Designing a minibinder against a Polaribacter GIN domain

The target is an auto-transporter adhesin head GIN domain-containing protein from Polaribacter, possibly a single domain of it. The binding site is a surface of beta strands and bordering loops, facing the first and third helices of a 63-residue binder.

Target sequence: MKSLAYFLLIVAFFASITSCQENGIVFPVKQNIEGDFEVVIDGEVFLTNDVSFTVTNQEITITAIKTETNETLILKVDDFSNASFSLEGDENVASYSIEDSASIDIWTTLNATVSRGNIQFSEINFTNNTVSGTFSFIGRNENLGSSKAFSNGSFSNVPRN

Starting binder: MSKKKFSKKEREKRREEFRKFLKSIGKDFSDEEIDKLIDEVEKRAPDGPHSEQMKTLLELVNQ

Predicted starting complex, target first:
């Protein structure tokens, strides 16, 4: 059986499948690998180790957060079999959000009619269940009428959640 | 663990925030689906900062 089947069983763990650990909080049996995620956003460095990925129906979603600033950055690609993804349309998307006291502001590539950037995987490690790669993009916020440039993006050894 | 109850206006604001966030990555859900997601996020990440709640939301959506 491939390791993917084991991860599907672990995900079903939220469905309250009975185990010897059911009477308390169950810690996942997984290597404790800490990923790195970095990008420059209009000249300001975004750097975090709070990053993970999920896979559903060959769609991979990488989520990086900074809790101290309420920032979330998402890279979503469809068809995990490719190594490079152009960020246009609604299948391959990058999105950045930040919340302050009263509102959430979002810059996204969603529904771009021409490419707004790319995501490129440099390693998919099936032994450690991690991904690494690079990205860059221009996100647009229609409510504010503004764009943000996300340059020199990289992620290393990002673990599966 | 306490269960937070939302006023009608507060829940409507949370719905719009969740919908806006998910739509930014091409995910579109009904109001009923959004309400279930709000309830589950509050259960798993009570009083959590926004970014942790959005991470939890994506985990639920992608399971």
């Amino acid at each position: 059986m491939k390791s993917l089947a084991y991860f599907l069983l672990i995900v079903a763990f939220f469905a309250s499948i009975t185990s010897c650990q059911e009477n308390g909080i169950v810690f996942p049996v997984k290597q404790n690998i800490e990923g790195d995620f970095e990008v420059v956003i209009d000249g300001e460095v975004f750097l975090t180790n709070d990053v993970s990925f999920t896979v559903t129906n060959q769609e991979i979603t990488i989520t990086a957060i900074k809790t101290e600033t309420n920032e979330t950055l998402i890279l979503k690609v469809d068809d995990f079999s490719n190594a490079s993804f152009s960020l246009e349309g609604d299948e391959n998307v990058a999105s950045y959000s930040i919340e302050d006291s009263a509102s959430i502001d979002i810059w996204t590539t969603l529904n771009a009619t021409v490419s707004r950037g790319n995501i490129q995987f440099s390693e998919i490690n099936f032994t450690n269940n991690t991904v690494s790669g690079t990205f860059s993009f221009i996100g647009r916020n229609e409510n504010l009428g503004s764009s943000k440039a996300f340059s020199n993006g990289s992620f290393s050894n990002v673990p599966r959640n | 663990m306490s269960k937070k109850k939302f006023s009608k206006k507060e829940r409507e604001k949370r719905r719009e925030e969740f919908r806006k966030f998910l739509k930014s990555i091409g995910k579109d859900f009904s109001d009923e689906e959004i309400d279930k997601l709000i309830d589950e996020v509050e259960k798993r990440a009570p009083d959590g900062p926004h970014s942790e709640q959005m991470k939890t939301l994506l985990e639920l959506v992608n399971q």

All structures and binding effects here are computed, and none has been tested by experiment. Each mutant is made from the best design so far, the incumbent, and compared with it. Mutations are always in the binder.

1. Problem: What follows from glycine in place of Arg44 and histidine in place of Asn62? Arg44 has no lasting target contact, while Asn62 hydrogen-bonds to target Thr54 and, through the backbone, Thr56. Solution: The mutant ranks far worse and cannot be placed reliably. Histidine may fit poorly, or glycine may loosen the second helix.

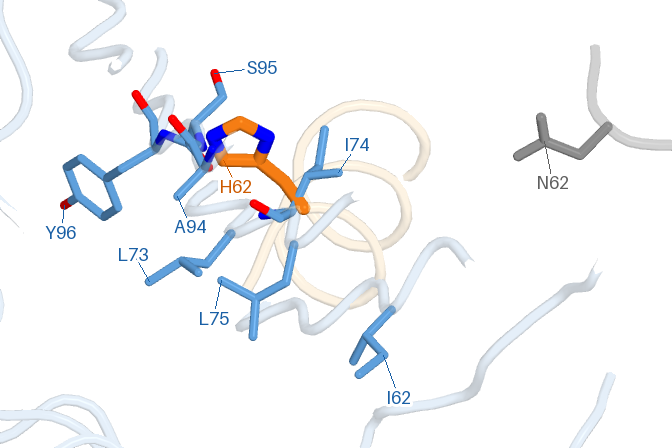
Histidine in place of Asn62, overlaid on the earlier pose with target Ile74, Ser95 and Tyr96 (old side chain gray, new orange, target blue). These views use one predicted model apiece and draw its polar contacts as dashes; the discussion ignores those that don't recur across predictions.

2. Problem: How do glycine in place of Ser51 and alanine in place of binder Glu59 fare? Ser51 rests against target Ile65 and Asn70, and Glu59 hydrogen-bonds to target Asn161. Solution: The modelled interaction gets weaker. Gly51 only grazes the target, Ala59 loses touch, and Lys20 and Pro49 give up contacts, although Lys27 gains a bond to target Thr61. Either shortened side chain could be responsible.

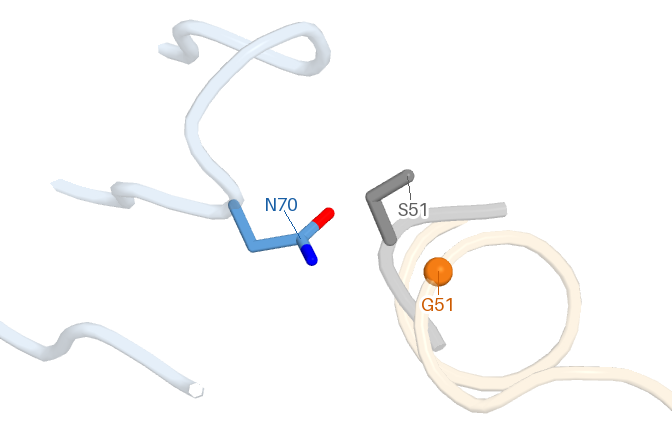
Glycine in place of Ser51 near target Asn70, with the old binder overlaid on the new pose.

3. Problem: What does isoleucine in place of Asn62 do to the partner of target Thr54 and Thr56? Solution: The predicted loss is large, and no dependable pose emerges. A branched hydrocarbon probably suits these hydroxyl-bearing neighbours less well than a small amide.

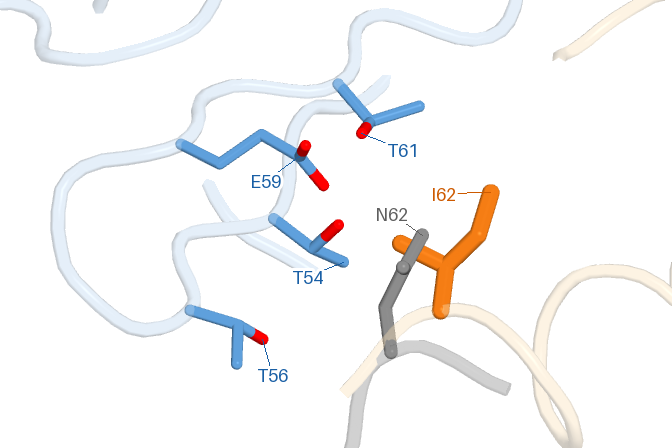
Isoleucine in place of Asn62, with target Thr54, Thr56, Glu59 and Thr61.

4. Problem: What about arginine in place of Lys20, which hydrogen-bonds to the backbone of target Ile104 and lies against Ile106? Solution: This mutant scores above the incumbent and replaces it. Arg20 keeps both contacts, and Ile25 now meets target Lys76. Arginine's broad, flat tip may hold the backbone better, though the contacts reveal little difference.

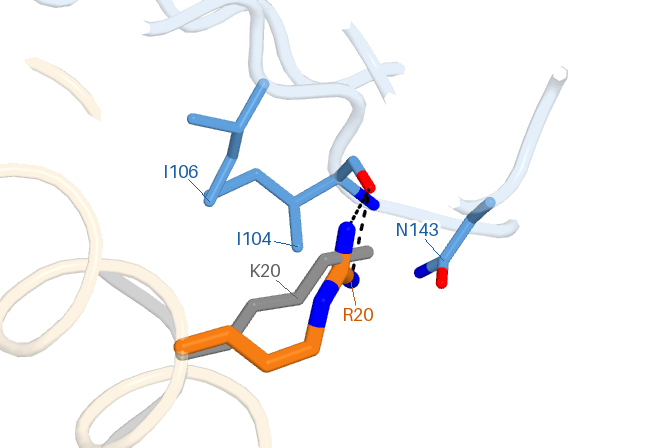
Arginine in place of Lys20, with target Ile104, Ile106 and Asn143.

5. Problem: How does serine in place of Asn62 behave beside target Thr54 and Thr56? Solution: It is expected to hurt badly. The backbone bond to Thr56 survives, but Ser62 touches Thr54 without bonding, and Ile25 and Glu52 lose contacts. Polarity alone seems insufficient, so asparagine's reach and shape may matter.

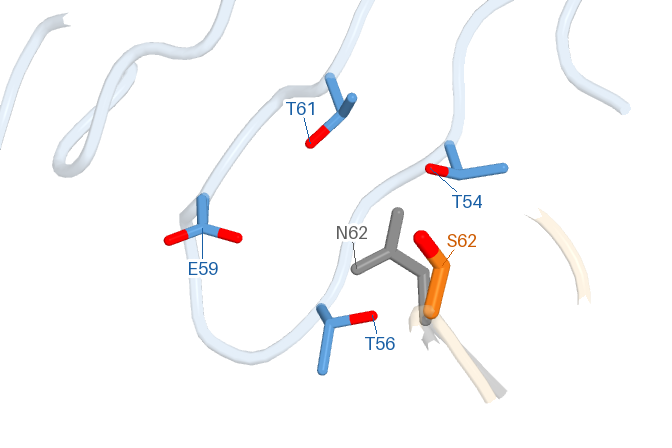
Serine in place of Asn62, with target Thr54, Thr56, Glu59 and Thr61.

6. Problem: What comes of asparagine in place of Ser24? The serine, in the first helix, hydrogen-bonds to target Ser95 and Thr108 and nestles against Ile106. Solution: The mutant scores far below the incumbent, with an uncertain pose. The helix probably approaches the strands too closely here for a larger side chain.

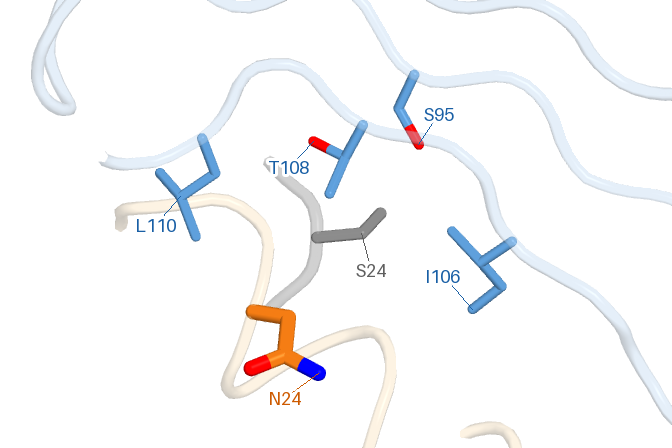
Asparagine in place of Ser24, overlaid on the earlier pose with target Ser95, Ile106, Thr108 and Leu110.

7. Problem: What is the effect of glutamine in place of Ile25, which leans on target Ile74 and Lys76 and makes a backbone hydrogen bond to the latter? Solution: A large predicted loss follows, without a settled pose. Isoleucine's compact, nonpolar shape likely fits against Ile74 as a flexible amide cannot.

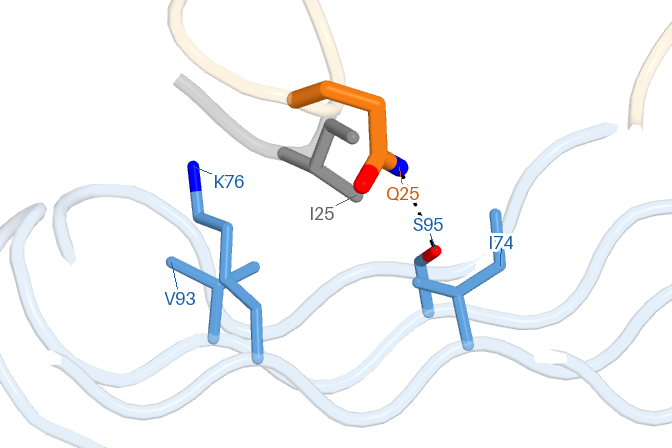
Glutamine in place of Ile25, with target Ile74, Lys76, Val93 and Ser95.

8. Problem: How about leucine in place of Ile25, with valine in place of Gln63? Ile25 sits on target Ile74 and Lys76, while the terminal Gln63 just brushes Thr56. Solution: The pair ranks far worse and has no trustworthy placement. Leucine is also hydrophobic, so branching may matter at position 25, but Val63 could share the blame.

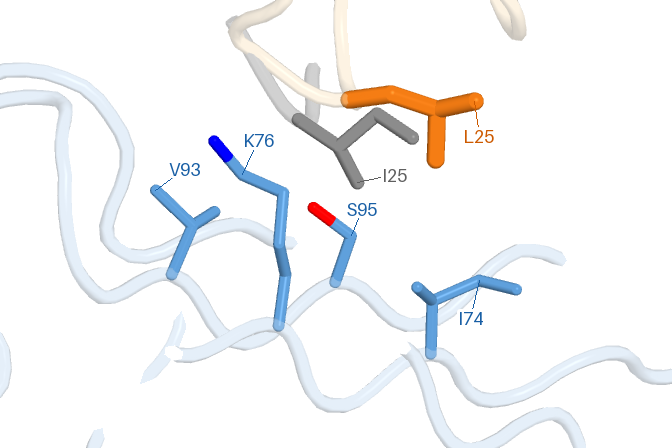
Leucine in place of Ile25, with target Ile74, Lys76, Val93 and Ser95.

9. Problem: Where does arginine in place of Asn62 lead, given the existing bonds to target Thr54 and Thr56? Solution: The modelled interaction gets much weaker, and the pose is unresolved. Arginine can donate hydrogen bonds, but is presumably too long to reproduce asparagine's geometry.

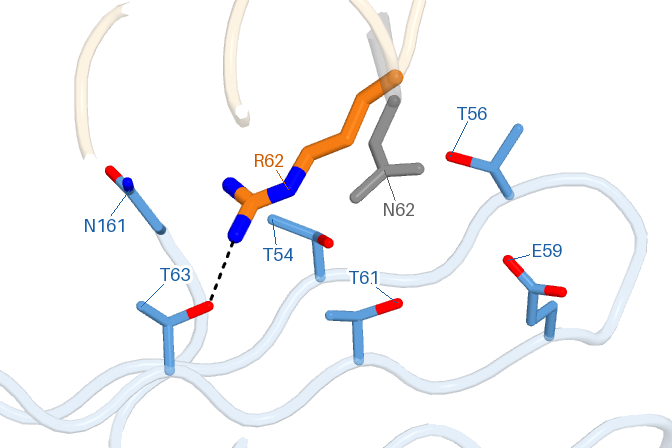
Arginine in place of Asn62, with target Thr54, Thr56, Glu59 and Asn161.

10. Problem: What happens with glutamate in place of Ile25 and aspartate in place of binder Glu59? The former position contacts target Ile74 and Lys76, the latter Asn161. Solution: Together they are expected to hurt greatly, and no reliable complex forms in the model. A charge against Ile74 is a plausible cause, though the shorter acid at 59 may contribute.

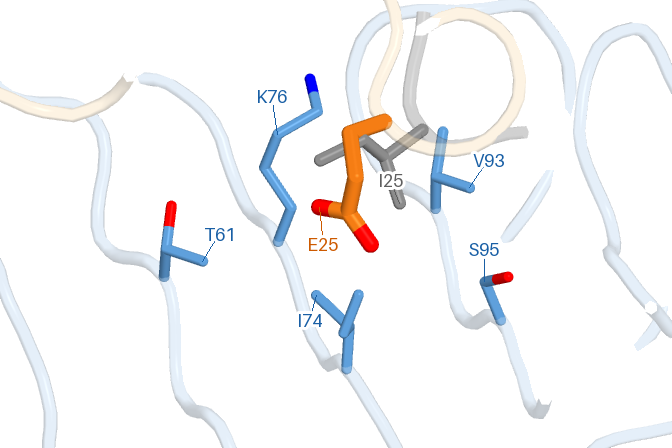
Glutamate in place of Ile25, overlaid on the earlier pose with target Ile74, Lys76 and Val93.

11. Problem: What does isoleucine in place of Lys23 change, where the lysine only skims target Leu110? Solution: The mutant ranks worse. Ile23 gets no better hold on Leu110, while Ile25 loses its packing with target Lys76 and Glu52 with Ile65. The local contacts leave the loss unexplained.

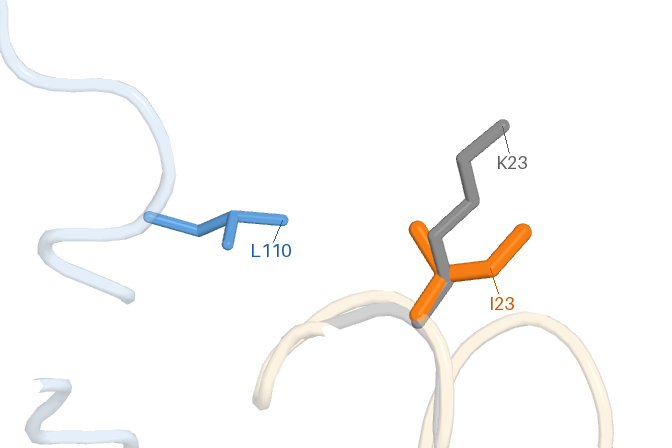
Isoleucine in place of Lys23, with target Leu110.

12. Problem: How do glutamine in place of Arg20 and tryptophan in place of Phe21 perform? Arg20 engages target Ile104 and Ile106, and Phe21 covers Thr72, Ile74, Ser97 and Ile104. Solution: The predicted loss is large. Gln20 lacks the backbone bond to Ile104. Trp21 meets Ile74 and Ile106 and bonds to Ser97, but Ile25 and His50 lose bonds. The missing anchor, the bulkier ring or both may unseat the helix.

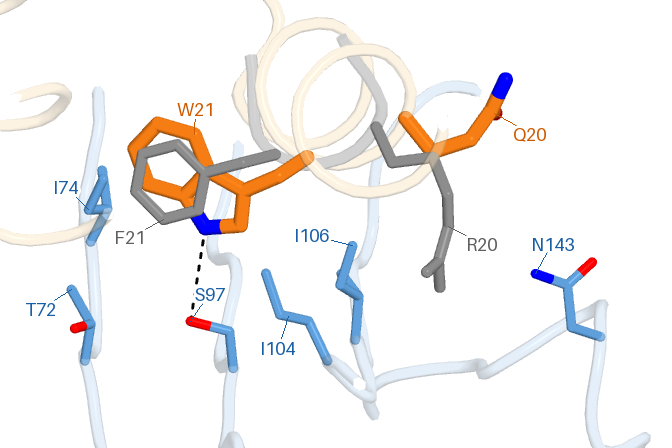
Tryptophan in place of Phe21 and glutamine in place of Arg20, with target Thr72, Ile74, Ser97, Ile104 and Ile106.

13. Problem: What results from glutamate in place of Arg20 and arginine in place of binder Glu59? These positions hydrogen-bond to the target's Ile104 backbone and Asn161, respectively. Solution: The mutant scores below the incumbent. Glu20 stays on Ile106 but bonds to target Asn143 instead, Arg59 finds no steady partner, and Ile25 leaves Lys76. New contacts elsewhere apparently fail to compensate, and neither charge reversal can be singled out.

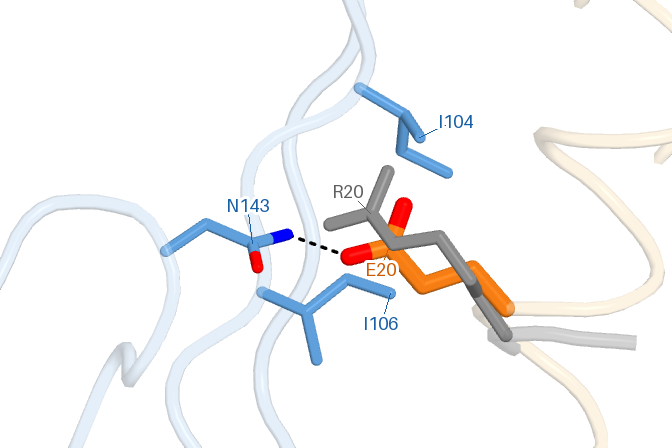
Glutamate in place of Arg20, with target Ile104, Ile106 and Asn143.

14. Problem: What about phenylalanine in place of His50 and proline in place of Ser51, at the start of the third helix? His50 hydrogen-bonds to target Asn70 and Glu99 and touches Ile104, while Ser51 meets Ile65 and Asn70. Solution: The modelled interaction gets stronger, making this the incumbent. Phe50 lies against Glu99 and Ile104 without those bonds, and Pro51 adds target Thr67 and Glu71 to serine's contacts. Nonpolar packing may outweigh the lost bonds, and proline often suits a helix's first turn, but the credit cannot be divided.

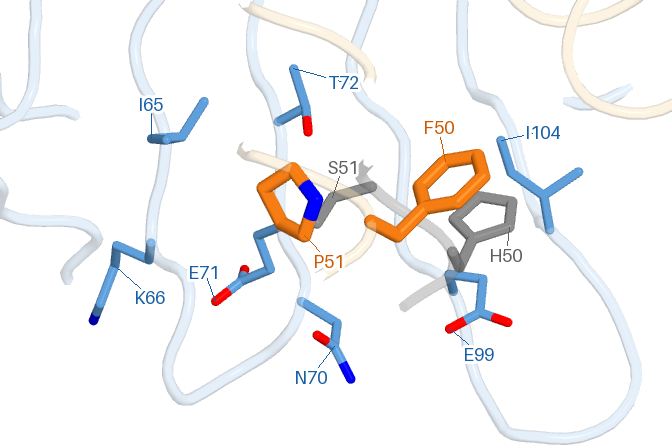
Proline in place of Ser51 and phenylalanine in place of His50, with target Ile65, Asn70, Glu71, Glu99 and Ile104.

15. Problem: How do histidine in place of Glu17 and glutamine in place of Lys23 fare? Glu17 touches target Ile104 and sits near the similarly charged Glu99, while Lys23 grazes Leu110. Solution: A predicted gain makes this the new incumbent. His17 hydrogen-bonds to Glu99 and rests on Ser103 and Ile104, while Gln23 remains marginal. Trading repulsion for a hydrogen bond is the likeliest reason, although neither mutation is tested alone.

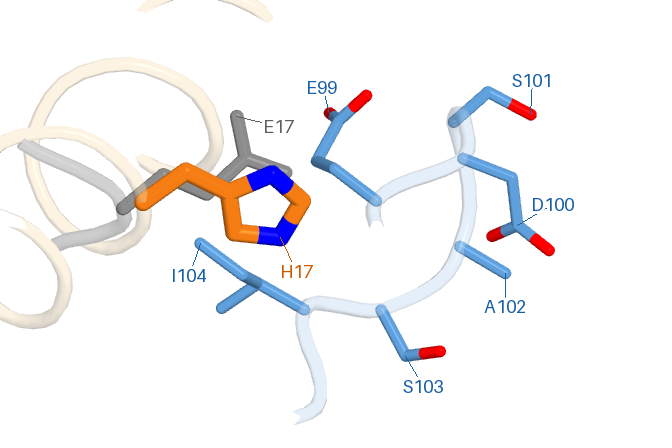
Histidine in place of Glu17, with target Glu99, Ser103 and Ile104.

16. Problem: What follows now from valine in place of Ile38 and serine in place of Asn62? Ile38 has no regular target contact, and Asn62 bonds to target Thr54 and Thr56. Solution: The mutant ranks worse, even though Ser62 keeps both bonds this time and Val38 stays clear. The contacts do not explain it, but serine may again fit less well, or valine may loosen the binder's fold.

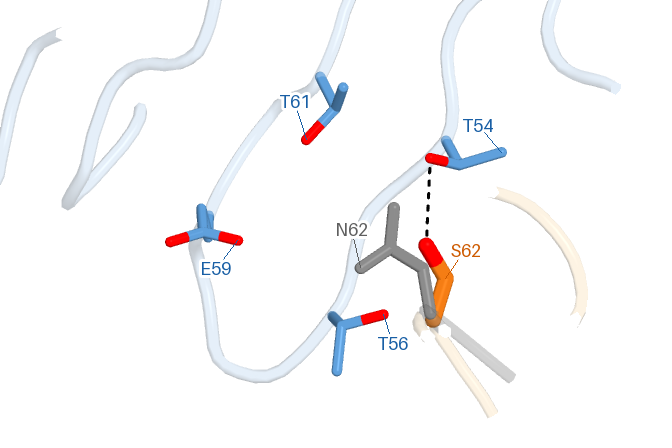
Serine in place of Asn62, with target Thr54, Thr56, Glu59 and Thr61.

17. Problem: What do valine in place of Phe21 and serine in place of Pro49 bring? Phe21 presses on target Thr72 and Ile74, and the loop residue Pro49 on Thr67. Solution: The ranking is about unchanged, and the incumbent stays. Both new residues touch the target only lightly, while Ile25, Glu52 and Lys55 gain contacts that may compensate.

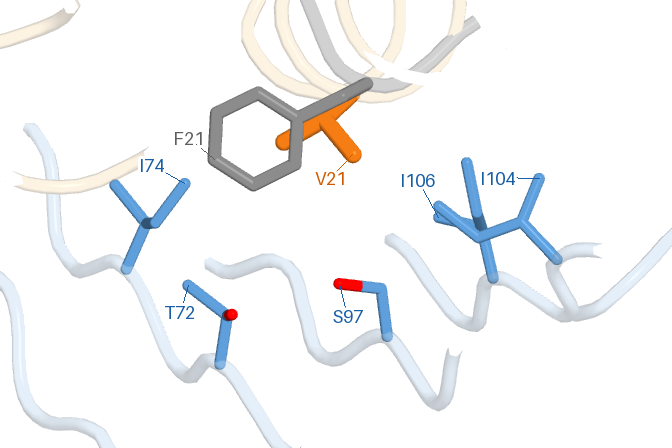
Valine in place of Phe21, with target Thr72, Ile74, Ser97, Ile104 and Ile106.

18. Problem: And serine in place of Pro49 alone, next to target Thr67? Solution: It scores about level with the incumbent, which is retained. Ser49 keeps the Thr67 contact, though Pro51 loses its own. This suggests that the preceding pair hides no large penalty from Val21.

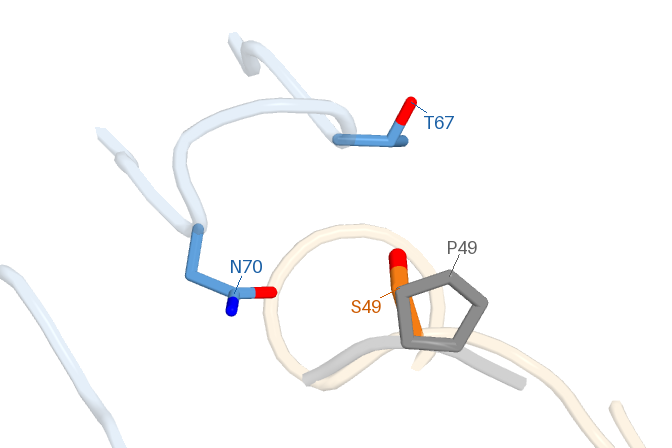
Serine in place of Pro49, with target Thr67 and Asn70.

19. Problem: What happens with alanine in place of Glu16 and valine in place of Met54? Glu16 makes no persistent target contact, and Met54 just reaches target Thr72. Solution: The pair is expected to hurt. Their own contacts hardly change, but Phe21, Ile25 and Pro51 each lose one, while Glu52 and Lys55 meet target Ile65. Met54 may support neighbouring interface residues, though Ala16 cannot be ruled out.

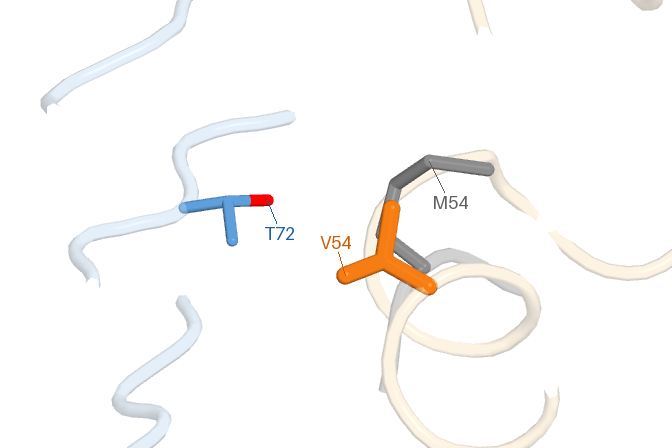
Valine in place of Met54, with target Thr72.

The best design is mutant 15, which carries His17, Arg20, Gln23, Phe50 and Pro51. It ranks far better than the start, with a confidently predicted interface.

Final binder: MSKKKFSKKEREKRREHFRRFLQSIGKDFSDEEIDKLIDEVEKRAPDGPFPEQMKTLLELVNQ

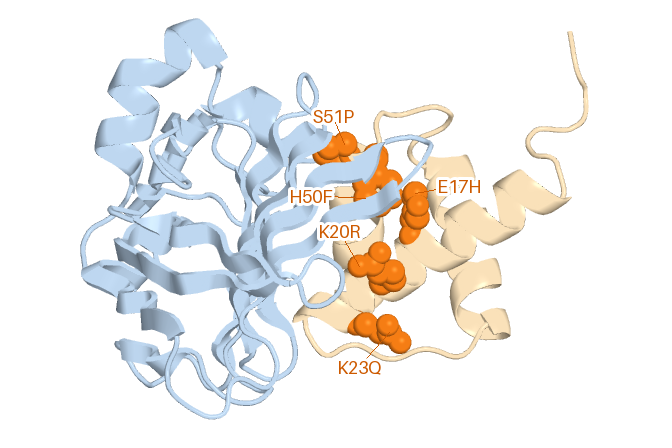
The final complex, with the target pale blue, the binder pale orange and side chains changed from the start as orange spheres.

Against this target, the predictions favor a nonpolar centre edged with closely fitted hydrogen bonds. On the binder's first helix, they favor small Ser24 beside target Ser95 and Thr108, Ile25 against Ile74 and Lys76, and Arg20 at the Ile104 backbone. Position 17 appears to want a hydrogen-bond donor facing target Glu99. On the third helix, Phe50 and Pro51 together cover the stretch from target Ile65 to Ile104, and Asn62 beside target Thr54 and Thr56 outranks every replacement tried. Salt bridges from binder Lys27 to target Glu59 and from binder Lys55 to target Asp50 persist, but are never probed directly.

The predictions tolerate valine at 21 and serine at 49. They argue against enlarging Ser24, making position 25 polar, replacing Asn62 or putting isoleucine at 23. Less certainly, because the evidence comes from paired mutations, they discourage removing the positive side chain at 20, placing an acid near target Glu99, and changing Met54 or binder Glu59.